Target sequence, a Fido domain-containing protein from Actinomycetes: MSRRLTAGLVAEYNRVLCADTGENHALLDPAGLDAALERPWSGYGDFEAFPTIFDKAAALLHAMAARQVFENGNKRTAWASAVAFLDFNGIDLGYVPTVHANMFVRAVGLDHSLEIADVAEWFEVTYELGRPEPS

Starting binder, a 121-residue nanobody: QVQLVESGGALVQPGGSLRLSCAASGFTARSYVMRWYRQAPGKEREWVAGILMLGTLTSYEDSVEGRFTISRDDARNTVYLQMNSLKPEDTAVYYCAAINILSPGGLRTYWGQGTQVTVSS

Structure prediction before any mutation:
């Protein structure tokens, strides 16, 4: 069974991110945050809309990257939450350059042509590659 | 500089207990995802346990759940792995790892040098 993040932890991630940049931390939409955190477990009975850990991480990133649940730092919080979710479930993505992470999250939040399956594939390929750090 | 130093590895009999420590310097361990990995001879390094940053959420590989406990002491900037009911298959070099998922530097894992745990009669 997959492990879940809590709204409290995600809000704390946003608080730290905002403190680092001098931006105001405010949770504008608590219900929206709860909905985003529940989306990975969407389904009915035994059916799961997002059956794999990668599908769930993708659903979470997608739900959070497109929303304005916080006043500031929504995309960075979405990324941190997706990575934390993967880690909580035993998935280590390895090295991801900052530019690639930033471009990917912006695309997920802005590009309506990206399906959740495309996002899940990106996570899965990144995990399988185990990208080495530059030396 | 980010540095992790593991300690506490020893030779123990089956059924015994050990507590491993991972002393962090150059960063605040609470602000990083902290993990324990292990590598047995001839095997790939495997994830054992993790503790998410800024909170108390912990996770474990199936074979150690219920026997191992990861914890963090913020005052000492140290992460622990309490290992109980040790079995010969727990024999490995144990590594502490840290990942900052909130900094602007992308995802990068920092590793300690490891500490040897041997479980044998």

The site combined a largely hydrophobic helical surface, including target Tyr13, Val16, Val83 and Phe88, with an acidic pair, Asp87 and Asp92, and a loop running through Val96. The nanobody approached it with its complementarity-determining regions (CDRs), chiefly CDR2 and CDR3, and some framework residues. Numbering is sequential along each chain and follows no antibody scheme. All structures and binding effects here are a model's predictions, presumably reasonable but never measured.

## Variant 1: I99K

Binder Ile99, in CDR3, had no consistent contact with the target. Lysine came out ahead in the prediction, and this variant became the running best. Lys99 formed salt bridges with target Asp87 and Asp92, which binder Arg35 already engaged. The acidic pair probably rewarded the additional positive charge.

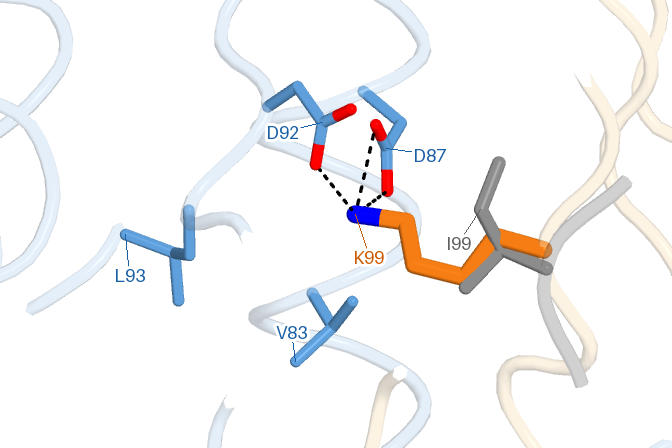
I99K, with the old side chain in gray, the new one in orange, and target Val83, Asp87, Asp92 and Leu93 in blue. The close-ups each come from a single predicted structure, whose polar contacts are dashed; the text goes by what most predictions agree on, which may be fewer bonds.

## Variant 2: G105A and R108S

In CDR3, Gly105 grazed target Thr98, while binder Arg108 rested against target Tyr95. Changing both was predicted to be strongly deleterious. No reliable bound arrangement emerged, so there were no contacts to explain the loss or assign it to either mutation.

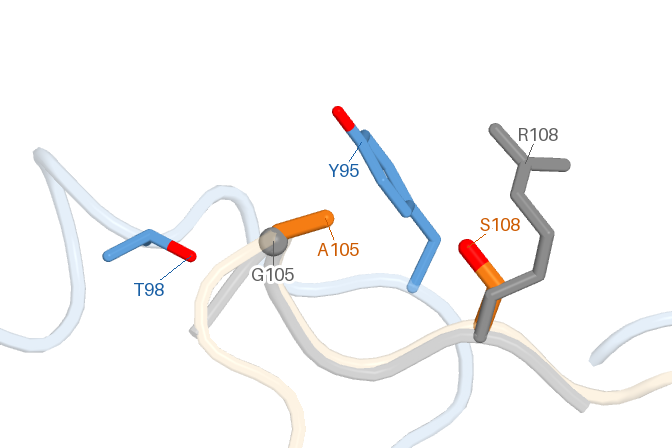
G105A and R108S, with target Tyr95 and Thr98.

## Variant 3: S59R

Ser59 of CDR2 lay against target Phe88 and hydrogen-bonded to its backbone. Arginine was expected to hurt and was not kept. It reached target Arg3 and bonded to the backbones of Asp87 and Phe88, but the nanobody shifted, and its Trp47 left target Gly90. Accommodating the longer side chain may have cost more than it gained.

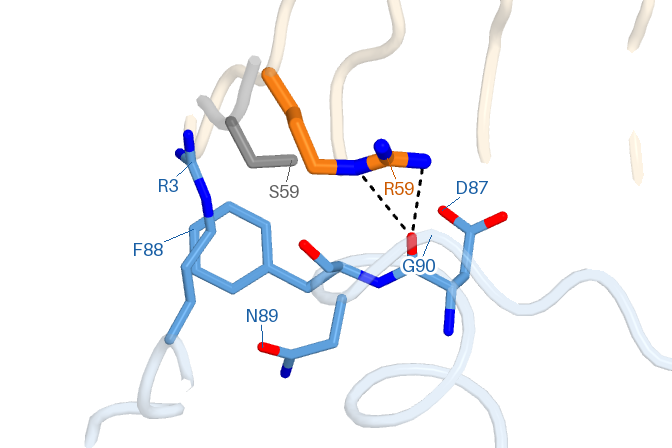
S59R, with target Arg3, Asp87, Phe88 and Gly90.

## Variant 4: L57I and R108T

Binder Leu57, in CDR2, touched target Phe88, and binder Arg108 touched target Tyr95. This pair of mutations came out far behind in the prediction. The nanobody could not be placed with confidence, leaving both the cause and each mutation's share unresolved.

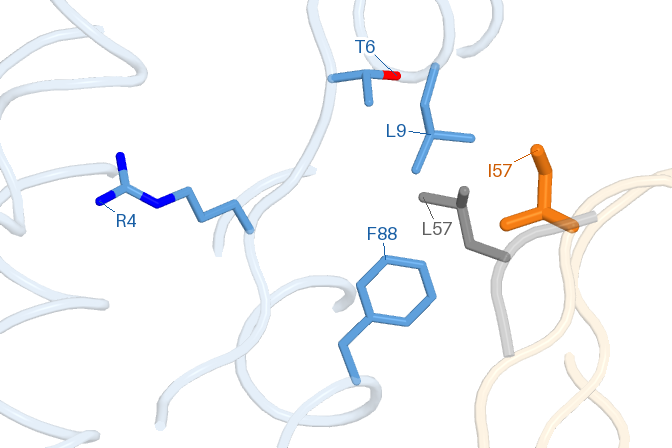
L57I, with target Arg4, Thr6, Leu9 and Phe88.

## Variant 5: S59Y

Tyrosine replaced binder Ser59, the hydrogen-bond partner of target Phe88's backbone. It was expected to hurt badly, and the model found no convincing complex. Together with the arginine result, this suggested that the position had little room for a large side chain.

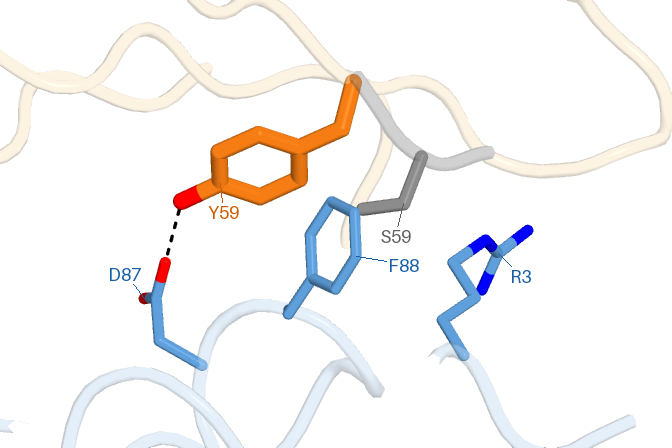
S59Y, with target Arg3, Asp87 and Phe88.

## Variant 6: G55P

Gly55 of CDR2 made only glancing contact with target Leu9. In the prediction, proline fell far behind the running best. Pro55 settled against Leu9, but neighboring binder Leu54 lost target Tyr13. Glycine permits backbone angles that proline cannot adopt, so the turn may have been strained.

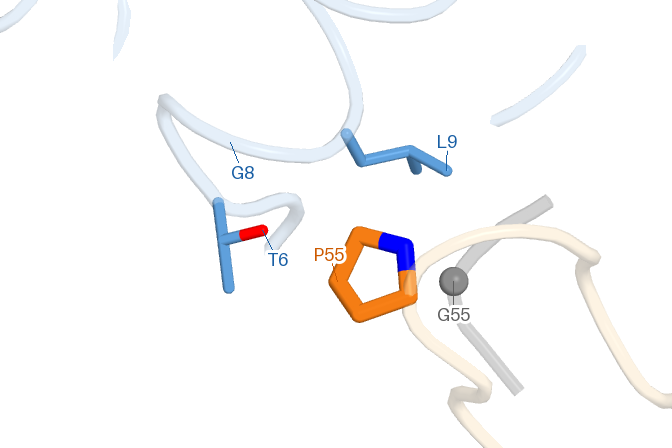
G55P, with target Thr6, Gly8 and Leu9.

## Variant 7: M53P

In the running best, Met53 of CDR2 had no stable partner on the target. Proline here was predicted to be strongly beneficial and was carried forward with I99K. Pro53 lay against target Tyr13 and hydrogen-bonded to it through the binder backbone. Binder Leu54 also gained contact with target Val16, and the backbone of binder Gly105 bonded to target Trp79. The proline ring plausibly held CDR2 in a shape suited to the helix, whereas the same constraint suited position 55 poorly.

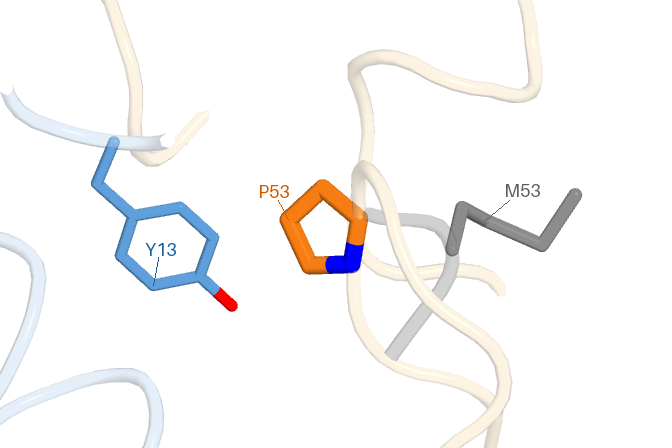
M53P, with target Tyr13.

## Variant 8: L54Y

Leu54 of CDR2 spanned target Glu12, Tyr13 and Val16. The swap to tyrosine was predicted to be roughly neutral, so leucine stayed. Tyr54 retained Glu12 and Val16 but not Tyr13, suggesting that this spot could accept a ring without profiting from it.

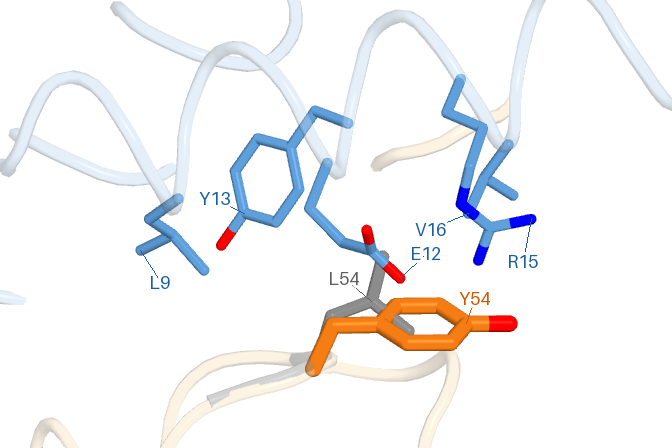
L54Y, with target Glu12, Tyr13 and Val16.

## Variant 9: L57V and G106L

Binder Leu57 now contacted target Leu9 and Phe88, while the backbone of Gly106, in CDR3, bonded to target Thr98. Together the mutations were expected to hurt greatly. Val57 kept only Phe88. Leu106 met target Trp79, Val83, Leu93 and Val96, the patch used by binder Leu107, and binder Leu102 lost target Val16 and Leu17. A rearranged CDR3 was a plausible cause, although neither mutation was tested alone.

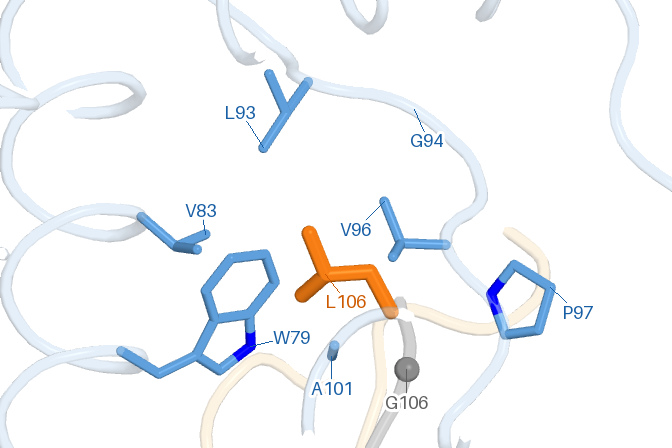
G106L, with target Trp79, Val83, Leu93 and Val96.

## Variant 10: L102Y

Leu102 of CDR3 nestled among target Tyr13, Val16 and Leu17. The prediction put tyrosine far behind. The ring kept Tyr13 and Val16 but missed Leu17, and binder Lys99 lost its salt bridge to target Asp87. A longer, flatter side chain probably fitted this surface poorly and disturbed the rest of the loop.

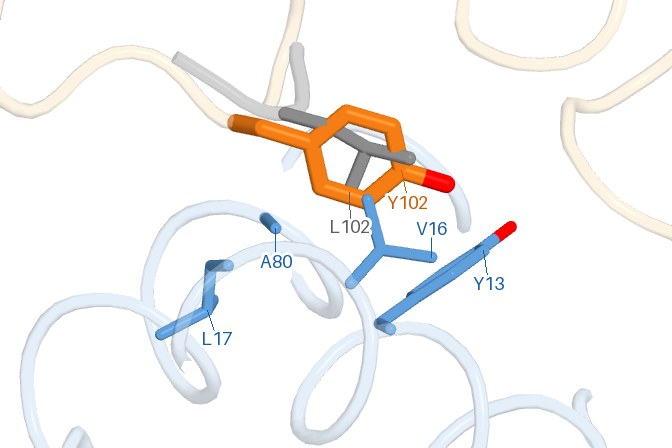
L102Y, with target Tyr13, Val16, Leu17 and Ala80.

## Variant 11: R108E

In the running best, binder Arg108 formed a salt bridge with target Glu133. Reversing its charge was expected to make little difference, and arginine was retained. Glu108 only brushed target Gly94 and Tyr95, so the bridge appeared dispensable. This tolerance cast suspicion on G105A and L57I in the earlier pairs, though those variants had other residues at 108 and lacked Pro53.

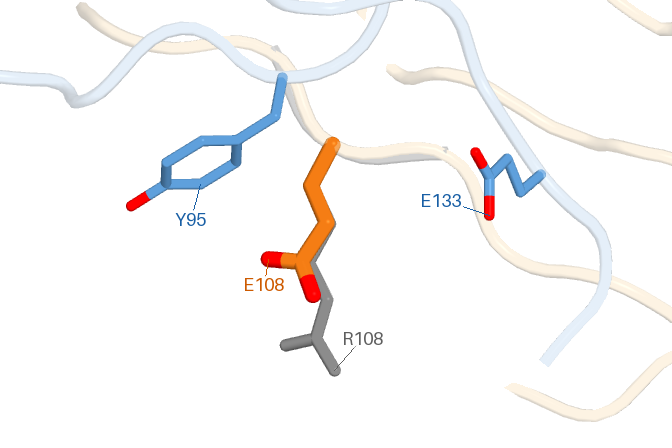
R108E, with target Tyr95 and Glu133.

## Variant 12: L57D and T109S

Binder Leu57 sat against target Leu9 and Phe88, and Thr109 of CDR3 bonded through its backbone to target Glu133. The combination came out ahead in the prediction, and both mutations joined the running best. Asp57 still touched Phe88, while Ser109 just skimmed target Asp92. These contacts did not explain the gain, and neither mutation could be credited separately.

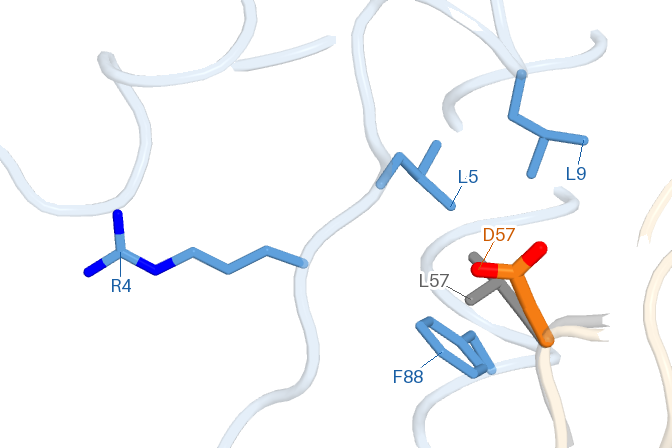
L57D, with target Arg4, Leu5, Leu9 and Phe88.

## Variant 13: L52H

Leu52 of CDR2 rested on target Ala84 and Phe88. Histidine was predicted to be highly deleterious. It kept those partners and added target Asp87, but binder Pro53 no longer lay against target Tyr13, and binder Trp47 lost target Gly90. A polar ring was probably a poor substitute for leucine on this hydrophobic surface.

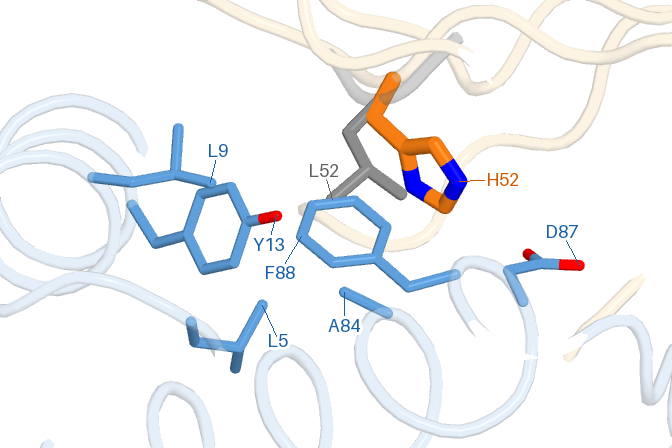
L52H, with target Tyr13, Ala84, Asp87 and Phe88.

## Variant 14: I101W

Ile101 of CDR3 covered target Val83 and Ala84. With tryptophan there, the design came out far behind in the prediction. The ring reached further, to target Ala80 and Asp87, but binder Lys99 lost its bridge to Asp87 and binder Leu102 lost target Val16. The added bulk apparently displaced interactions worth more than those it made.

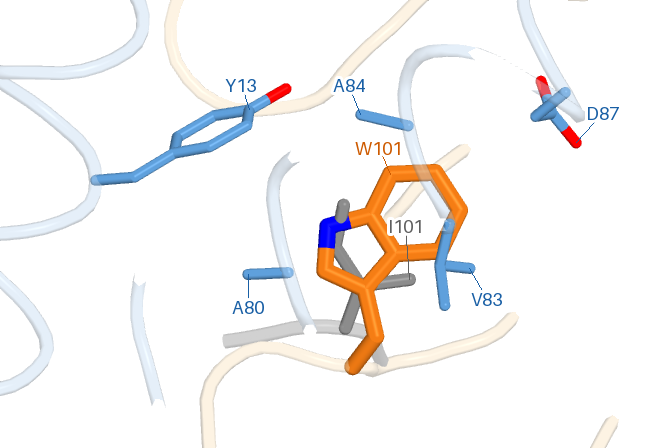
I101W, with target Ala80, Val83, Ala84 and Asp87.

## Variant 15: L52V and K99R

Binder Leu52 contacted target Ala84 and Phe88, and binder Lys99 paired with target Asp87 and Asp92. These chemically conservative mutations were expected to hurt severely. Val52 traded Ala84 for target Leu9. Arg99 preserved the salt bridges, but binder Tyr37 lost its hydrogen bond to Asp92. Poorer filling at 52, crowding at 99, or both could have been responsible.

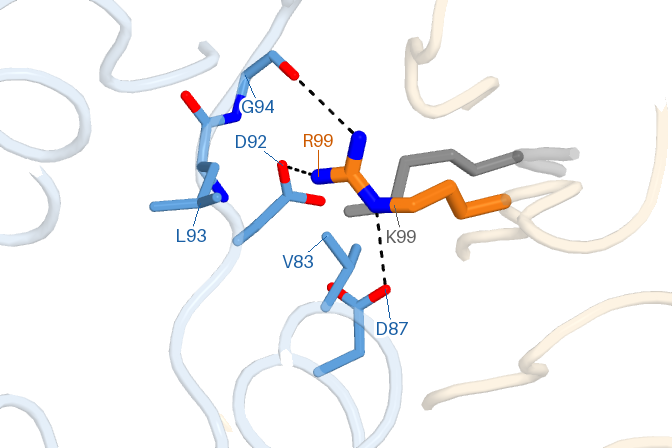
K99R, with target Val83, Asp87, Asp92 and Gly94.

## Variant 16: R35Y and S103E

Arg35 of CDR1 formed salt bridges with target Asp87 and Asp92, while Ser103 of CDR3 scarcely reached target Leu17. The double change was predicted to be deleterious and was dropped. Tyr35 touched both aspartates and hydrogen-bonded to Asp87, and Glu103 remained marginal. Losing positive charge beside the acidic pair was a likely cause, but a contribution from S103E could not be excluded.

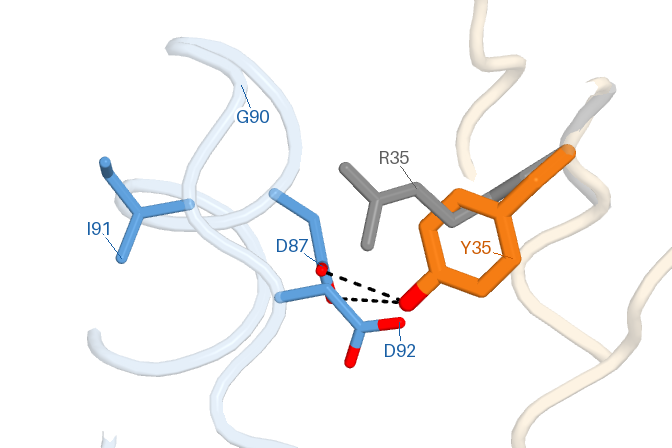
R35Y, with target Asp87, Gly90, Ile91 and Asp92.

## The overall best design

Variant 12, carrying M53P, L57D, I99K and T109S, was the overall best. It came out far ahead of the start in the prediction, with a confidently modelled interface.

Its sequence: QVQLVESGGALVQPGGSLRLSCAASGFTARSYVMRWYRQAPGKEREWVAGILPLGTDTSYEDSVEGRFTISRDDARNTVYLQMNSLKPEDTAVYYCAAKNILSPGGLRSYWGQGTQVTVSS

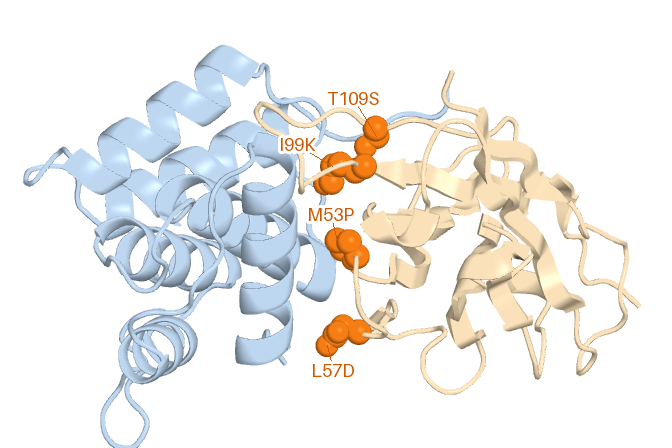
The whole final complex, with the target in pale blue, the binder in pale orange, and side chains that differ from the start as orange spheres.

## What this target wants from a binder

The predictions favored positive charge facing target Asp87 and Asp92, supplied by binder Arg35 and Lys99. On the helical surface they favored aliphatic side chains, binder Leu52, Ile101 and Leu102, with a rigid Pro53 against target Tyr13. Binder Leu107, never varied, covered the patch around target Trp79 and Val96, and a small serine suited binder position 59. Tyrosine at 54 and glutamate at 108 were tolerated, while Asp57 and Ser109 were supported only as a pair.

The predictions argued against bulky replacements at binder positions 59, 101 and 102, histidine at 52 and proline at 55. Less certainly, because these were changed only in pairs, they favored keeping the glycines at 105 and 106. Extra contacts from a larger side chain generally did not pay when neighboring residues lost theirs.